# A helical minibinder against ribosomal protein eS6

The target was small ribosomal subunit protein eS6 from Natronorubrum: MASFTVVVGDPESGSSYQLEAEEQDANRFIGKSIGEEVDGNAVGLEGYTLEITGGSDDAGRPLSPDVSGSSLQEVLMEERQTGYKPSRDGERRRITVRGSEVSDAVAQINASVVEAGSSGIDELLGEGGEDGDE

The starting design was a minibinder of 65 residues: SEYIELLIYQYRAQVRFYKRKIKFYEKLYEYGPPSKREKYARRLKDYRGILEYYKRLLKEALEAQ

Predicted starting complex, target first:
């Protein structure tokens, strides 16, 4: 059964919240990709609409919005190294990323609020402050 | 480090993705159904916030490199 840590950011406040989605709630994320919406009820944020912005698998490989599906793929990283800016062909870094579609291989999902509910996030979670990962 | 490099890749990808999404919604706002114009404007505000968030994270990651 899928289980996700869901880090929800609120761009308006700059706060983030680390939440959990398990079993049936986790299934609401399966098959959705970066850029798609999920009902905030999946993480206890009734009335909110969230957008998946990214994520990573349990080995730390990030989900890429540029890669379809849920499988691993090697991509070339754009070069921006200290003190030097080679041509478009000068960087030789290959990294392994995962496709943008959420699957049970994903461990963490990053999401952002794109439509707020009537209650504040702190109120819905029963807390008076930030409670998320950075 | 290798961790910082993965973050830079991730943040660059998100910056590019949300720049594209903003351009798409700007066209929806300008040429789309007038009845949805207010919704598009609200989404544009949200997407610009997401973009600035990832731009900030990218800047911080590049400085930490």
């Amino acid at each position: 059964m899928a289980s996700f840590t869901v880090v929800v950011g609120d761009p308006e406040s700059g706060s983030s919240y680390q939440l959990e989605a398990e079993e049936q709630d986790a299934n609401r994320f399966i098959g959705k990709s970066i850029g798609e919406e999920v009902d905030g009820n999946a993480v206890g944020l009734e009335g909110y609409t969230l957008e998946i912005t990214g994520g990573s698998d349990d080995a730390g490989r990030p989900l890429s919005p540029d890669v379809s599906g849920s499988s691993l793929q090697e991509v070339l990283m754009e070069e921006r190294q200290t003190g030097y800016k080679p041509s478009r062909d000068g960087e030789r870094r290959r990294i392994t990323v995962r496709g943008s579609e959420v699957s049970d291989a994903v461990a963490q999902i990053n999401a952002s609020v794109v439509e707020a509910g009537s209650s504040g996030i702190d109120e819905l979670l029963g807390e008076g402050g930030e409670d998320g990962d950075e | 480090s290798e961790y910082i490099e993965l973050l830079i890749y991730q943040y660059r990808a998100q910056v590019r993705f949300y720049k594209r999404k903003i351009k798409f919604y700007e066209k929806l706002y300008e040429y789309g159904p007038p009845s949805k114009r207010e919704k598009y404007a609200r989404r544009l505000k949200d997407y610009r916030g997401i973009l600035e968030y990832y731009k900030r994270l990218l800047k911080e990651a590049l400085e930490a490199q």

The binder lay across strands and loops of the target. Its first helix ran from a largely nonpolar patch around target P62, M77 and I95, past P65, to I34, G35 and E51. Its second helix met target E51, T53 and V114, beside the acidic E12, E37 and E115. All structures and binding effects described here were computed rather than measured, and may be mistaken.

Each round altered the best design so far, called the reference, and was judged against it. Replaced positions are always the binder's.

## The first helix and its neighbours

Round 1 combined F to W at position 17 with K to R at position 45. F17 had rested against target I34, G35 and P65, while K45 had formed a salt bridge with target E12. The pair was disfavored by the calculation and set aside. The variant could not be placed reliably on the target, and this round alone could not apportion the loss.

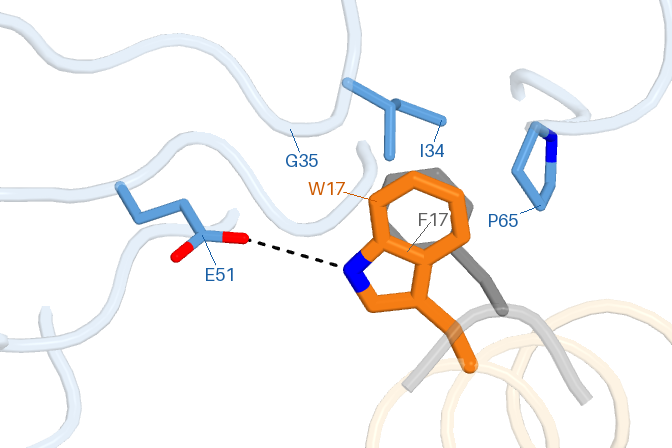
F to W at position 17 beside target I34, G35, E51 and P65, with the old side chain in gray, the new one in orange and target residues in blue. The close-ups each come from a single predicted structure, whose polar contacts are dashed; the text follows the consensus of the predictions, so the two can differ.

Round 2 changed E to D at position 5, shortening a side chain that had lain against target R93 in a salt bridge. The prediction was essentially unchanged, and E5 was kept. D5 lost the bridge and only grazed target M77, which suggested that the ion pair contributed little.

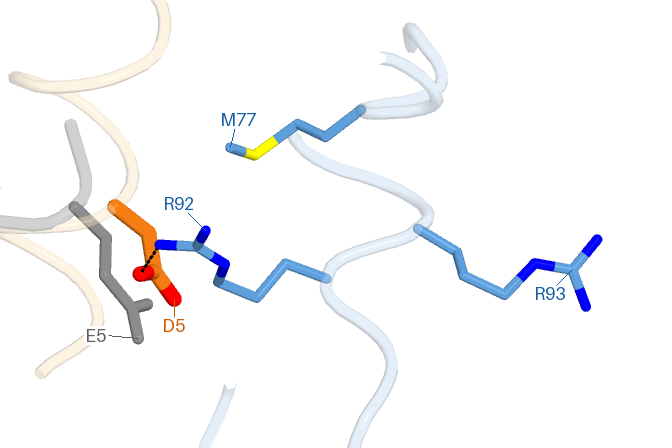
E to D at position 5, with target M77, R92 and R93.

Round 3 paired L to S at position 6 with K to Q at position 21. L6 had touched target P62 and I95; K21 had made a salt bridge with target E51 and a hydrogen bond to the G35 backbone. The variant came out behind in the prediction and was dropped. No dependable bound arrangement emerged, so the lost nonpolar surface and the lost charge both remained possible causes.

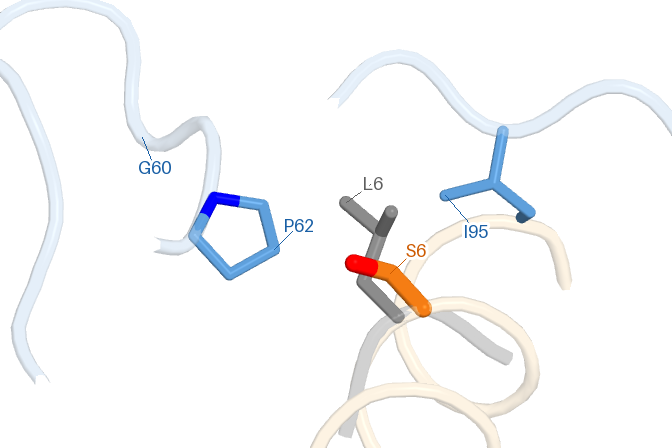
L to S at position 6, with target G60, P62 and I95.

Round 4 tested F to W at position 17 alone, at the contact with target I34, G35 and P65. This replacement was predicted to weaken binding, and F17 stayed. Again the binder had no reliable placement. Tryptophan was thus unfavorable even without the change at position 45, perhaps because its larger ring fitted poorly where the phenyl ring had sat.

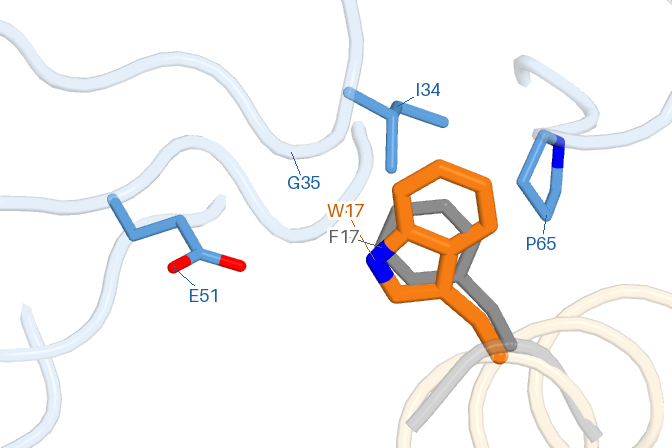
F to W at position 17, with target I34, G35, E51 and P65.

Round 5 introduced A to R at position 13 and Q to M at position 14. A13 had contacted target P65, and Q14 had hydrogen-bonded to the backbone of target T53. The calculation put the variant level with the reference, which was retained. R13 kept the P65 contact and formed salt bridges with target D66 and E78, while M14 settled against target I34, T53 and P65. These gains may have been offset by the loss of the Q14 hydrogen bond and of the bridge from binder R16 to target D66.

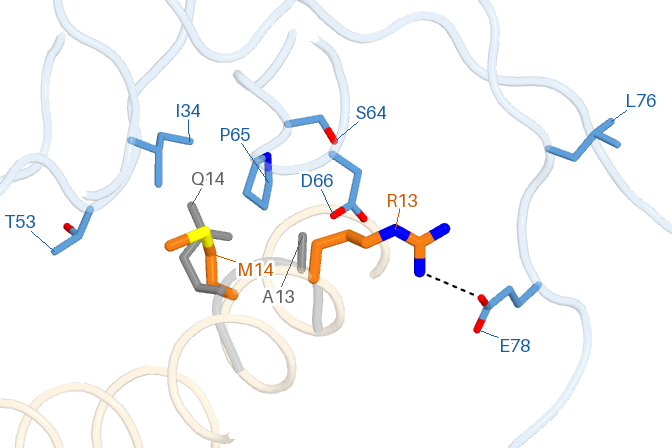
A to R at position 13 and Q to M at position 14, with target I34, T53, P65, D66 and E78.

In round 6, R to K at position 12 accompanied K to L at position 21. R12 had lain against the like-charged target R80, and K21 had engaged target G35 and E51. The calculation strongly disfavored the pair, which was discarded. There was no trustworthy complex to inspect, but leucine can supply neither the charge nor the side-chain hydrogen bond of lysine, making it the likelier cause.

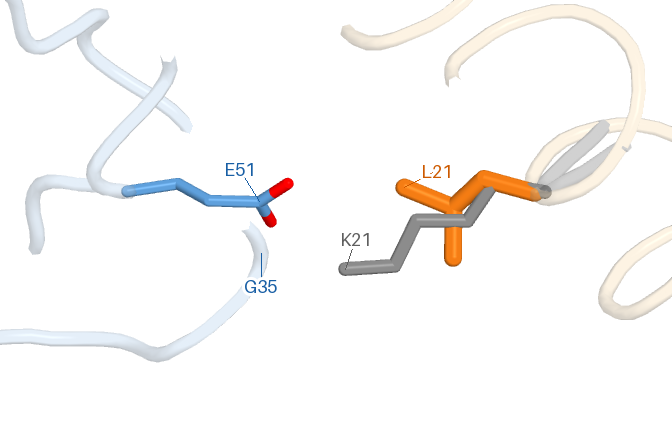
K to L at position 21, laid onto the reference pose beside target G35 and E51.

Round 7 made the replacements F to Q at position 17 and Q to M at position 65. F17 had covered target I34, G35 and P65, whereas the binder's terminal Q65 had no persistent partner. This variant fell far behind in the prediction and was not kept. Its position on the target was uncertain. Exchanging an aromatic ring for a polar amide at a nonpolar contact was a plausible explanation, though it was not tested alone.

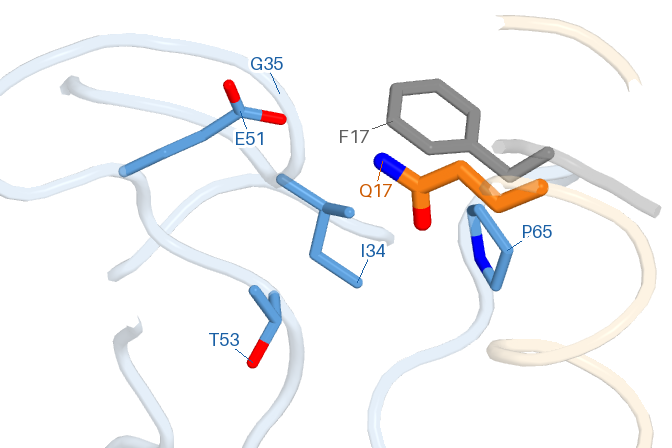
F to Q at position 17, with target I34, G35, E51, T53 and P65.

Round 8 changed E to G at position 5, removing the side chain that had paired with target R93. Binding was predicted to weaken, so the reference stood. No clear binding mode was found. Since aspartate had given up the same salt bridge without penalty, the cost more probably came from glycine's tendency to loosen a helix.

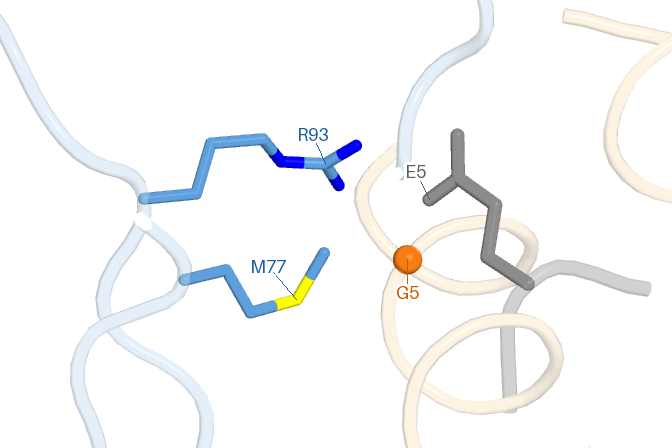
E to G at position 5, with target M77 and R93.

Round 9 tried A to H at position 13, where the methyl group had met target P65. The replacement was heavily disfavored by the calculation and was dropped. The model offered no dependable contacts. Size alone seemed an insufficient reason, because arginine had been tolerated here alongside M14; a rigid ring near the backbone may be harder to accommodate than a flexible chain.

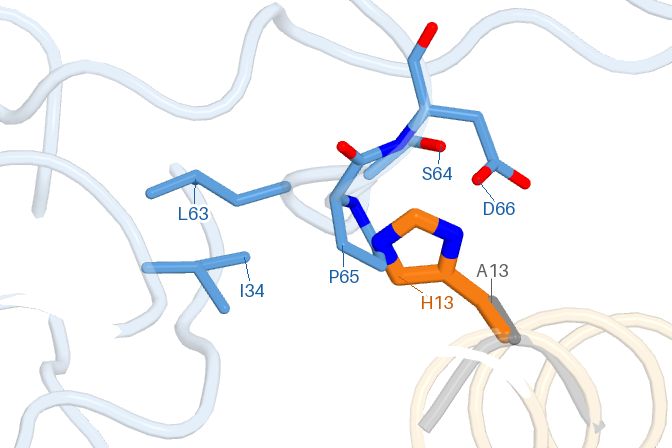
A to H at position 13, laid onto the reference pose beside target I34, L63, S64, P65 and D66.

## The second helix at target E51 and V114

Round 10 joined D to N at position 46 with Y to M at position 47. D46 had touched target V114 near the like-charged E12, and Y47 had leaned on target E51 and hydrogen-bonded to it. Predicted binding stayed about the same, and neither replacement was adopted. N46 kept its contact and added a hydrogen bond to the backbone of target V114, but M47 found no lasting partner. Salt bridges from binder R43 and K45 to target E115 and E12, respectively, also disappeared, so gains and losses may have cancelled.

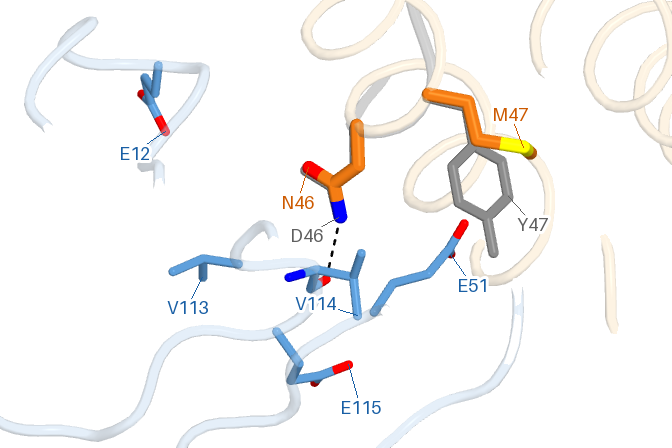
D to N at position 46 and Y to M at position 47, with target E12, E51, V114 and E115.

## The surface around target P62 and I95

Round 11 changed Q to A at position 10, where glutamine had rested on target P62. The variant came out far ahead in the prediction and became the reference. A10 still touched P62, and the differences appeared around it. Binder A13 reached target D66, and binder Y18 and Y54 gained hydrogen bonds to the backbones of target I52 and T53, respectively. Binder Y9 lost its hold on target S64, and binder K45 its bridge to target E12. The smaller, helix-favoring alanine probably let both helices seat more closely.

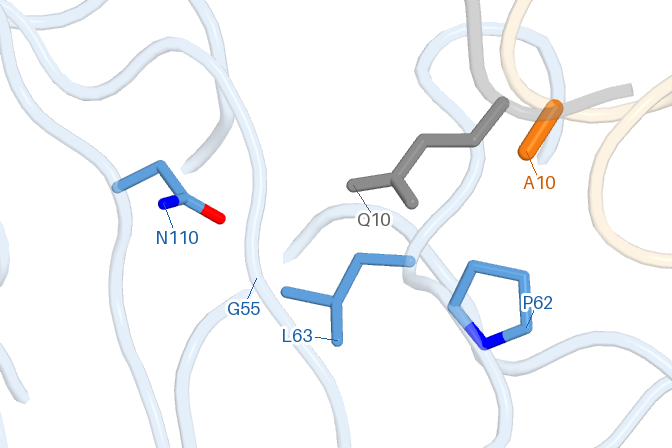
Q to A at position 10, with target G55, P62, L63 and N110.

On this A10 background, round 12 added L to N at position 6 and D to A at position 46. L6 had contacted target P62 and I95, while D46 now lay against target P11. The calculation favored the pair, and both were carried forward. N6 remained on P62 and hydrogen-bonded to the backbone of target T96, and A46 sat against target V114. Binder E2 also engaged target I95 and the T96 backbone, and binder Y9 regained contact with target S64. Either the new backbone bonds or the removal of a negative charge near an acidic surface could have helped; the round did not separate them.

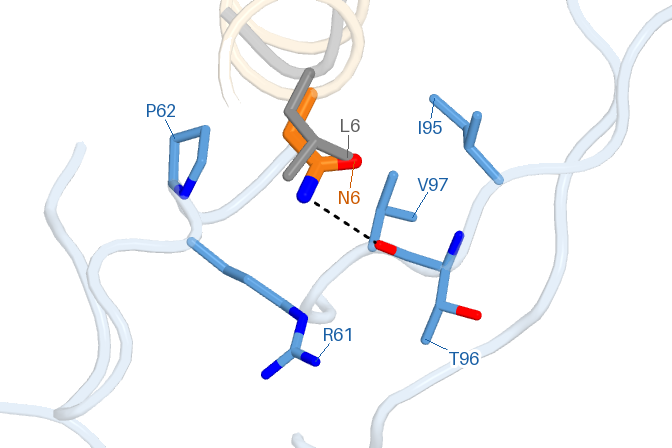
L to N at position 6, with target R61, P62, I95, T96 and V97.

Round 13 combined E to D at position 5 with K to F at position 39. In the new reference, E5 had touched target M77 and bridged to R93, while K39 had only brushed target E115. The prediction showed no clear preference, leaving the reference in place. Both new side chains reproduced the old contacts, which may explain the tie, although binder E2 lost its contacts with target I95 and T96.

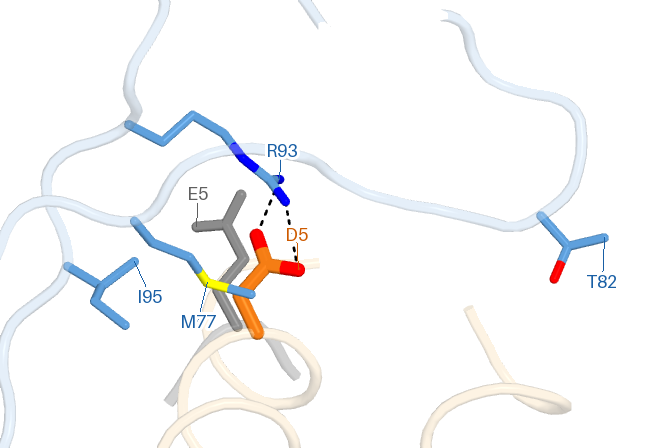
E to D at position 5, with target M77, T82, R93 and I95.

## Polar contacts at target T53 and Q81

Round 14 made the replacements Q to R at position 14 and Y to F at position 54. Q14 had touched target P65 and bonded to the T53 backbone; Y54 had lain on target T53, hydrogen-bonding to its side chain and backbone. The computed result was comparable to the reference, and the pair was not retained. R14 made only glancing contacts, and F54 stayed on T53 without hydrogen bonds. Binder Y9 gained a hydrogen bond to target S64, while binder E2 and N6 lost theirs to target T96. The contacts did not explain why these losses cost so little.

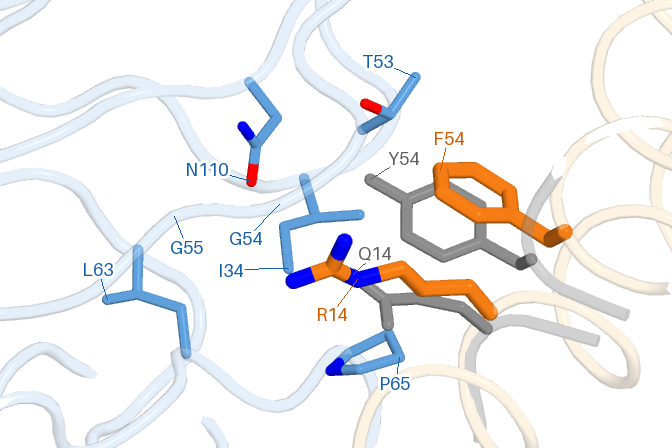
Q to R at position 14 and Y to F at position 54, with target T53, G54, G55, P65 and N110.

Round 15 changed R to Q at position 12, where arginine had scarcely reached target Q81. The replacement was neutral in the calculation, and R12 remained. Q12 lay against Q81 and hydrogen-bonded to the backbones of target Q81 and T82. At the edge of an interface, such bonds may do little more than replace bonds to water.

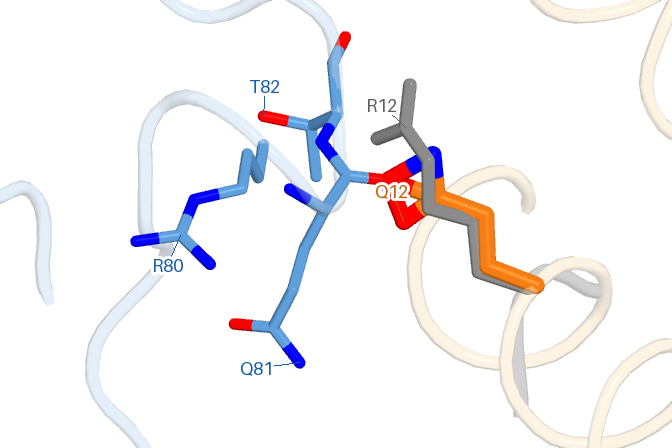
R to Q at position 12, with target R80, Q81 and T82.

## The acidic surface at target E37, E51 and E115

Round 16 paired R to K at position 43 with A to G at position 46. R43 had bridged to target E37 and E115, rested on V114 and E115, and hydrogen-bonded to the V114 backbone; A46 had also touched V114. The pair was predicted to weaken binding greatly and was rejected. K43 kept only the bridge to target E37, G46 merely grazed target P11, and binder E2 and L7 lost contacts on the first helix. Lysine probably could not reproduce the reach and bonding of arginine, and glycine may have loosened the helix, but their shares were unresolved.

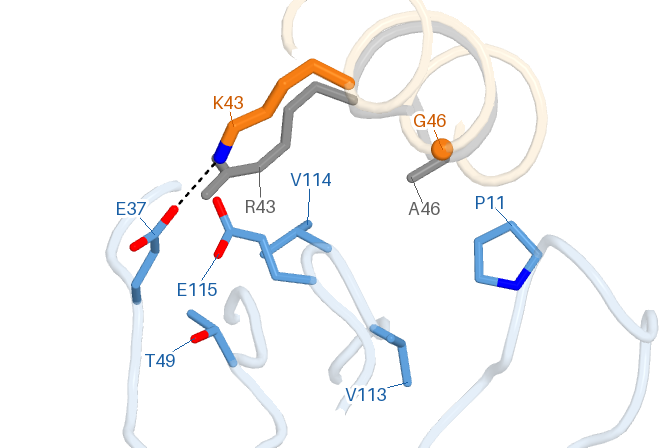
R to K at position 43 and A to G at position 46, with target P11, E37, V114 and E115.

Round 17 combined K to E at position 21 with Y to F at position 25. K21 had bonded to target E51 and the G35 backbone, whereas Y25 had made no consistent contact. The variant came out far behind in the prediction and was discarded. It could not be positioned with confidence. Repulsion between binder E21 and target E51 was the likeliest reason, although an effect of F25 could not be excluded.

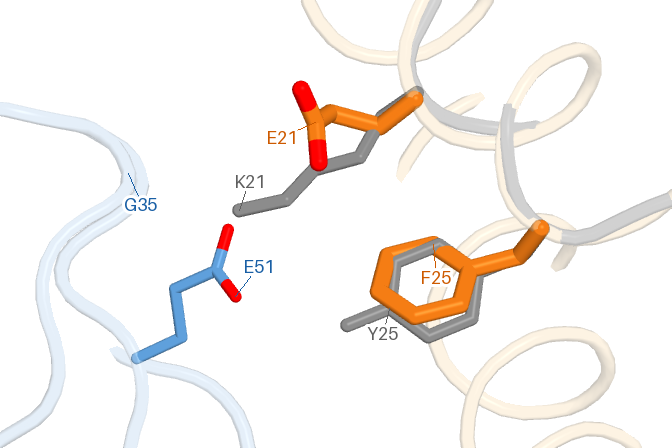
K to E at position 21 and Y to F at position 25, laid onto the reference pose beside target G35 and E51.

## The interface as a whole

The best design was the reference from round 12, carrying L to N at position 6, Q to A at position 10 and D to A at position 46. It was strongly favored over the start by the calculation, and its interface was modelled with confidence.

Its sequence was: SEYIENLIYAYRAQVRFYKRKIKFYEKLYEYGPPSKREKYARRLKAYRGILEYYKRLLKEALEAQ

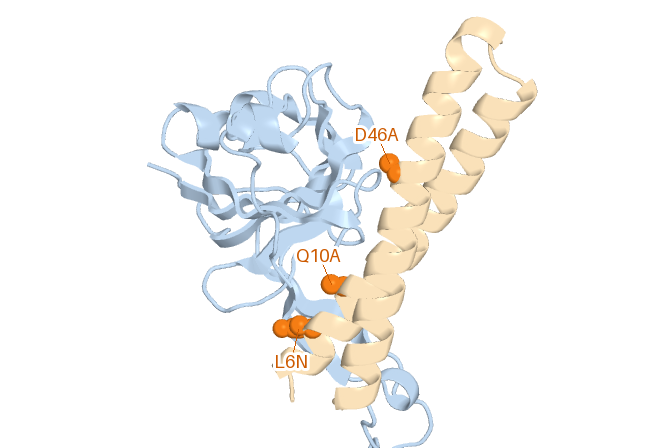
The whole final complex, with the target in pale blue, the binder in pale orange and the side chains that differ from the start as orange spheres.

The predictions favored a binder whose first helix presented compact side chains to the target's P62 to D66 loop. Alanine at position 10 gave the clearest gain, and alanine also suited position 13. Phenylalanine at position 17 was preferred against target I34, G35 and P65. Asparagine at position 6 and alanine at position 46 were favored as a pair. Binder Y9 covered the nonpolar patch, and binder Y18 and I50 lay on target T53, but these three were never varied.

Toward the acidic surface, the predictions favored keeping lysine at position 21 opposite target E51 and arginine at position 43 opposite target E37 and E115, though both were altered only alongside other positions. They argued against tryptophan at 17, histidine at 13 and glycine at 5, and, less directly, against glutamine at 17, glycine at 46 and a neutral or acidic residue at 21. Additional polar contacts from positions 12 and 13 brought no net computed benefit, suggesting that this target rewarded a close fit more than extra bonds at the rim.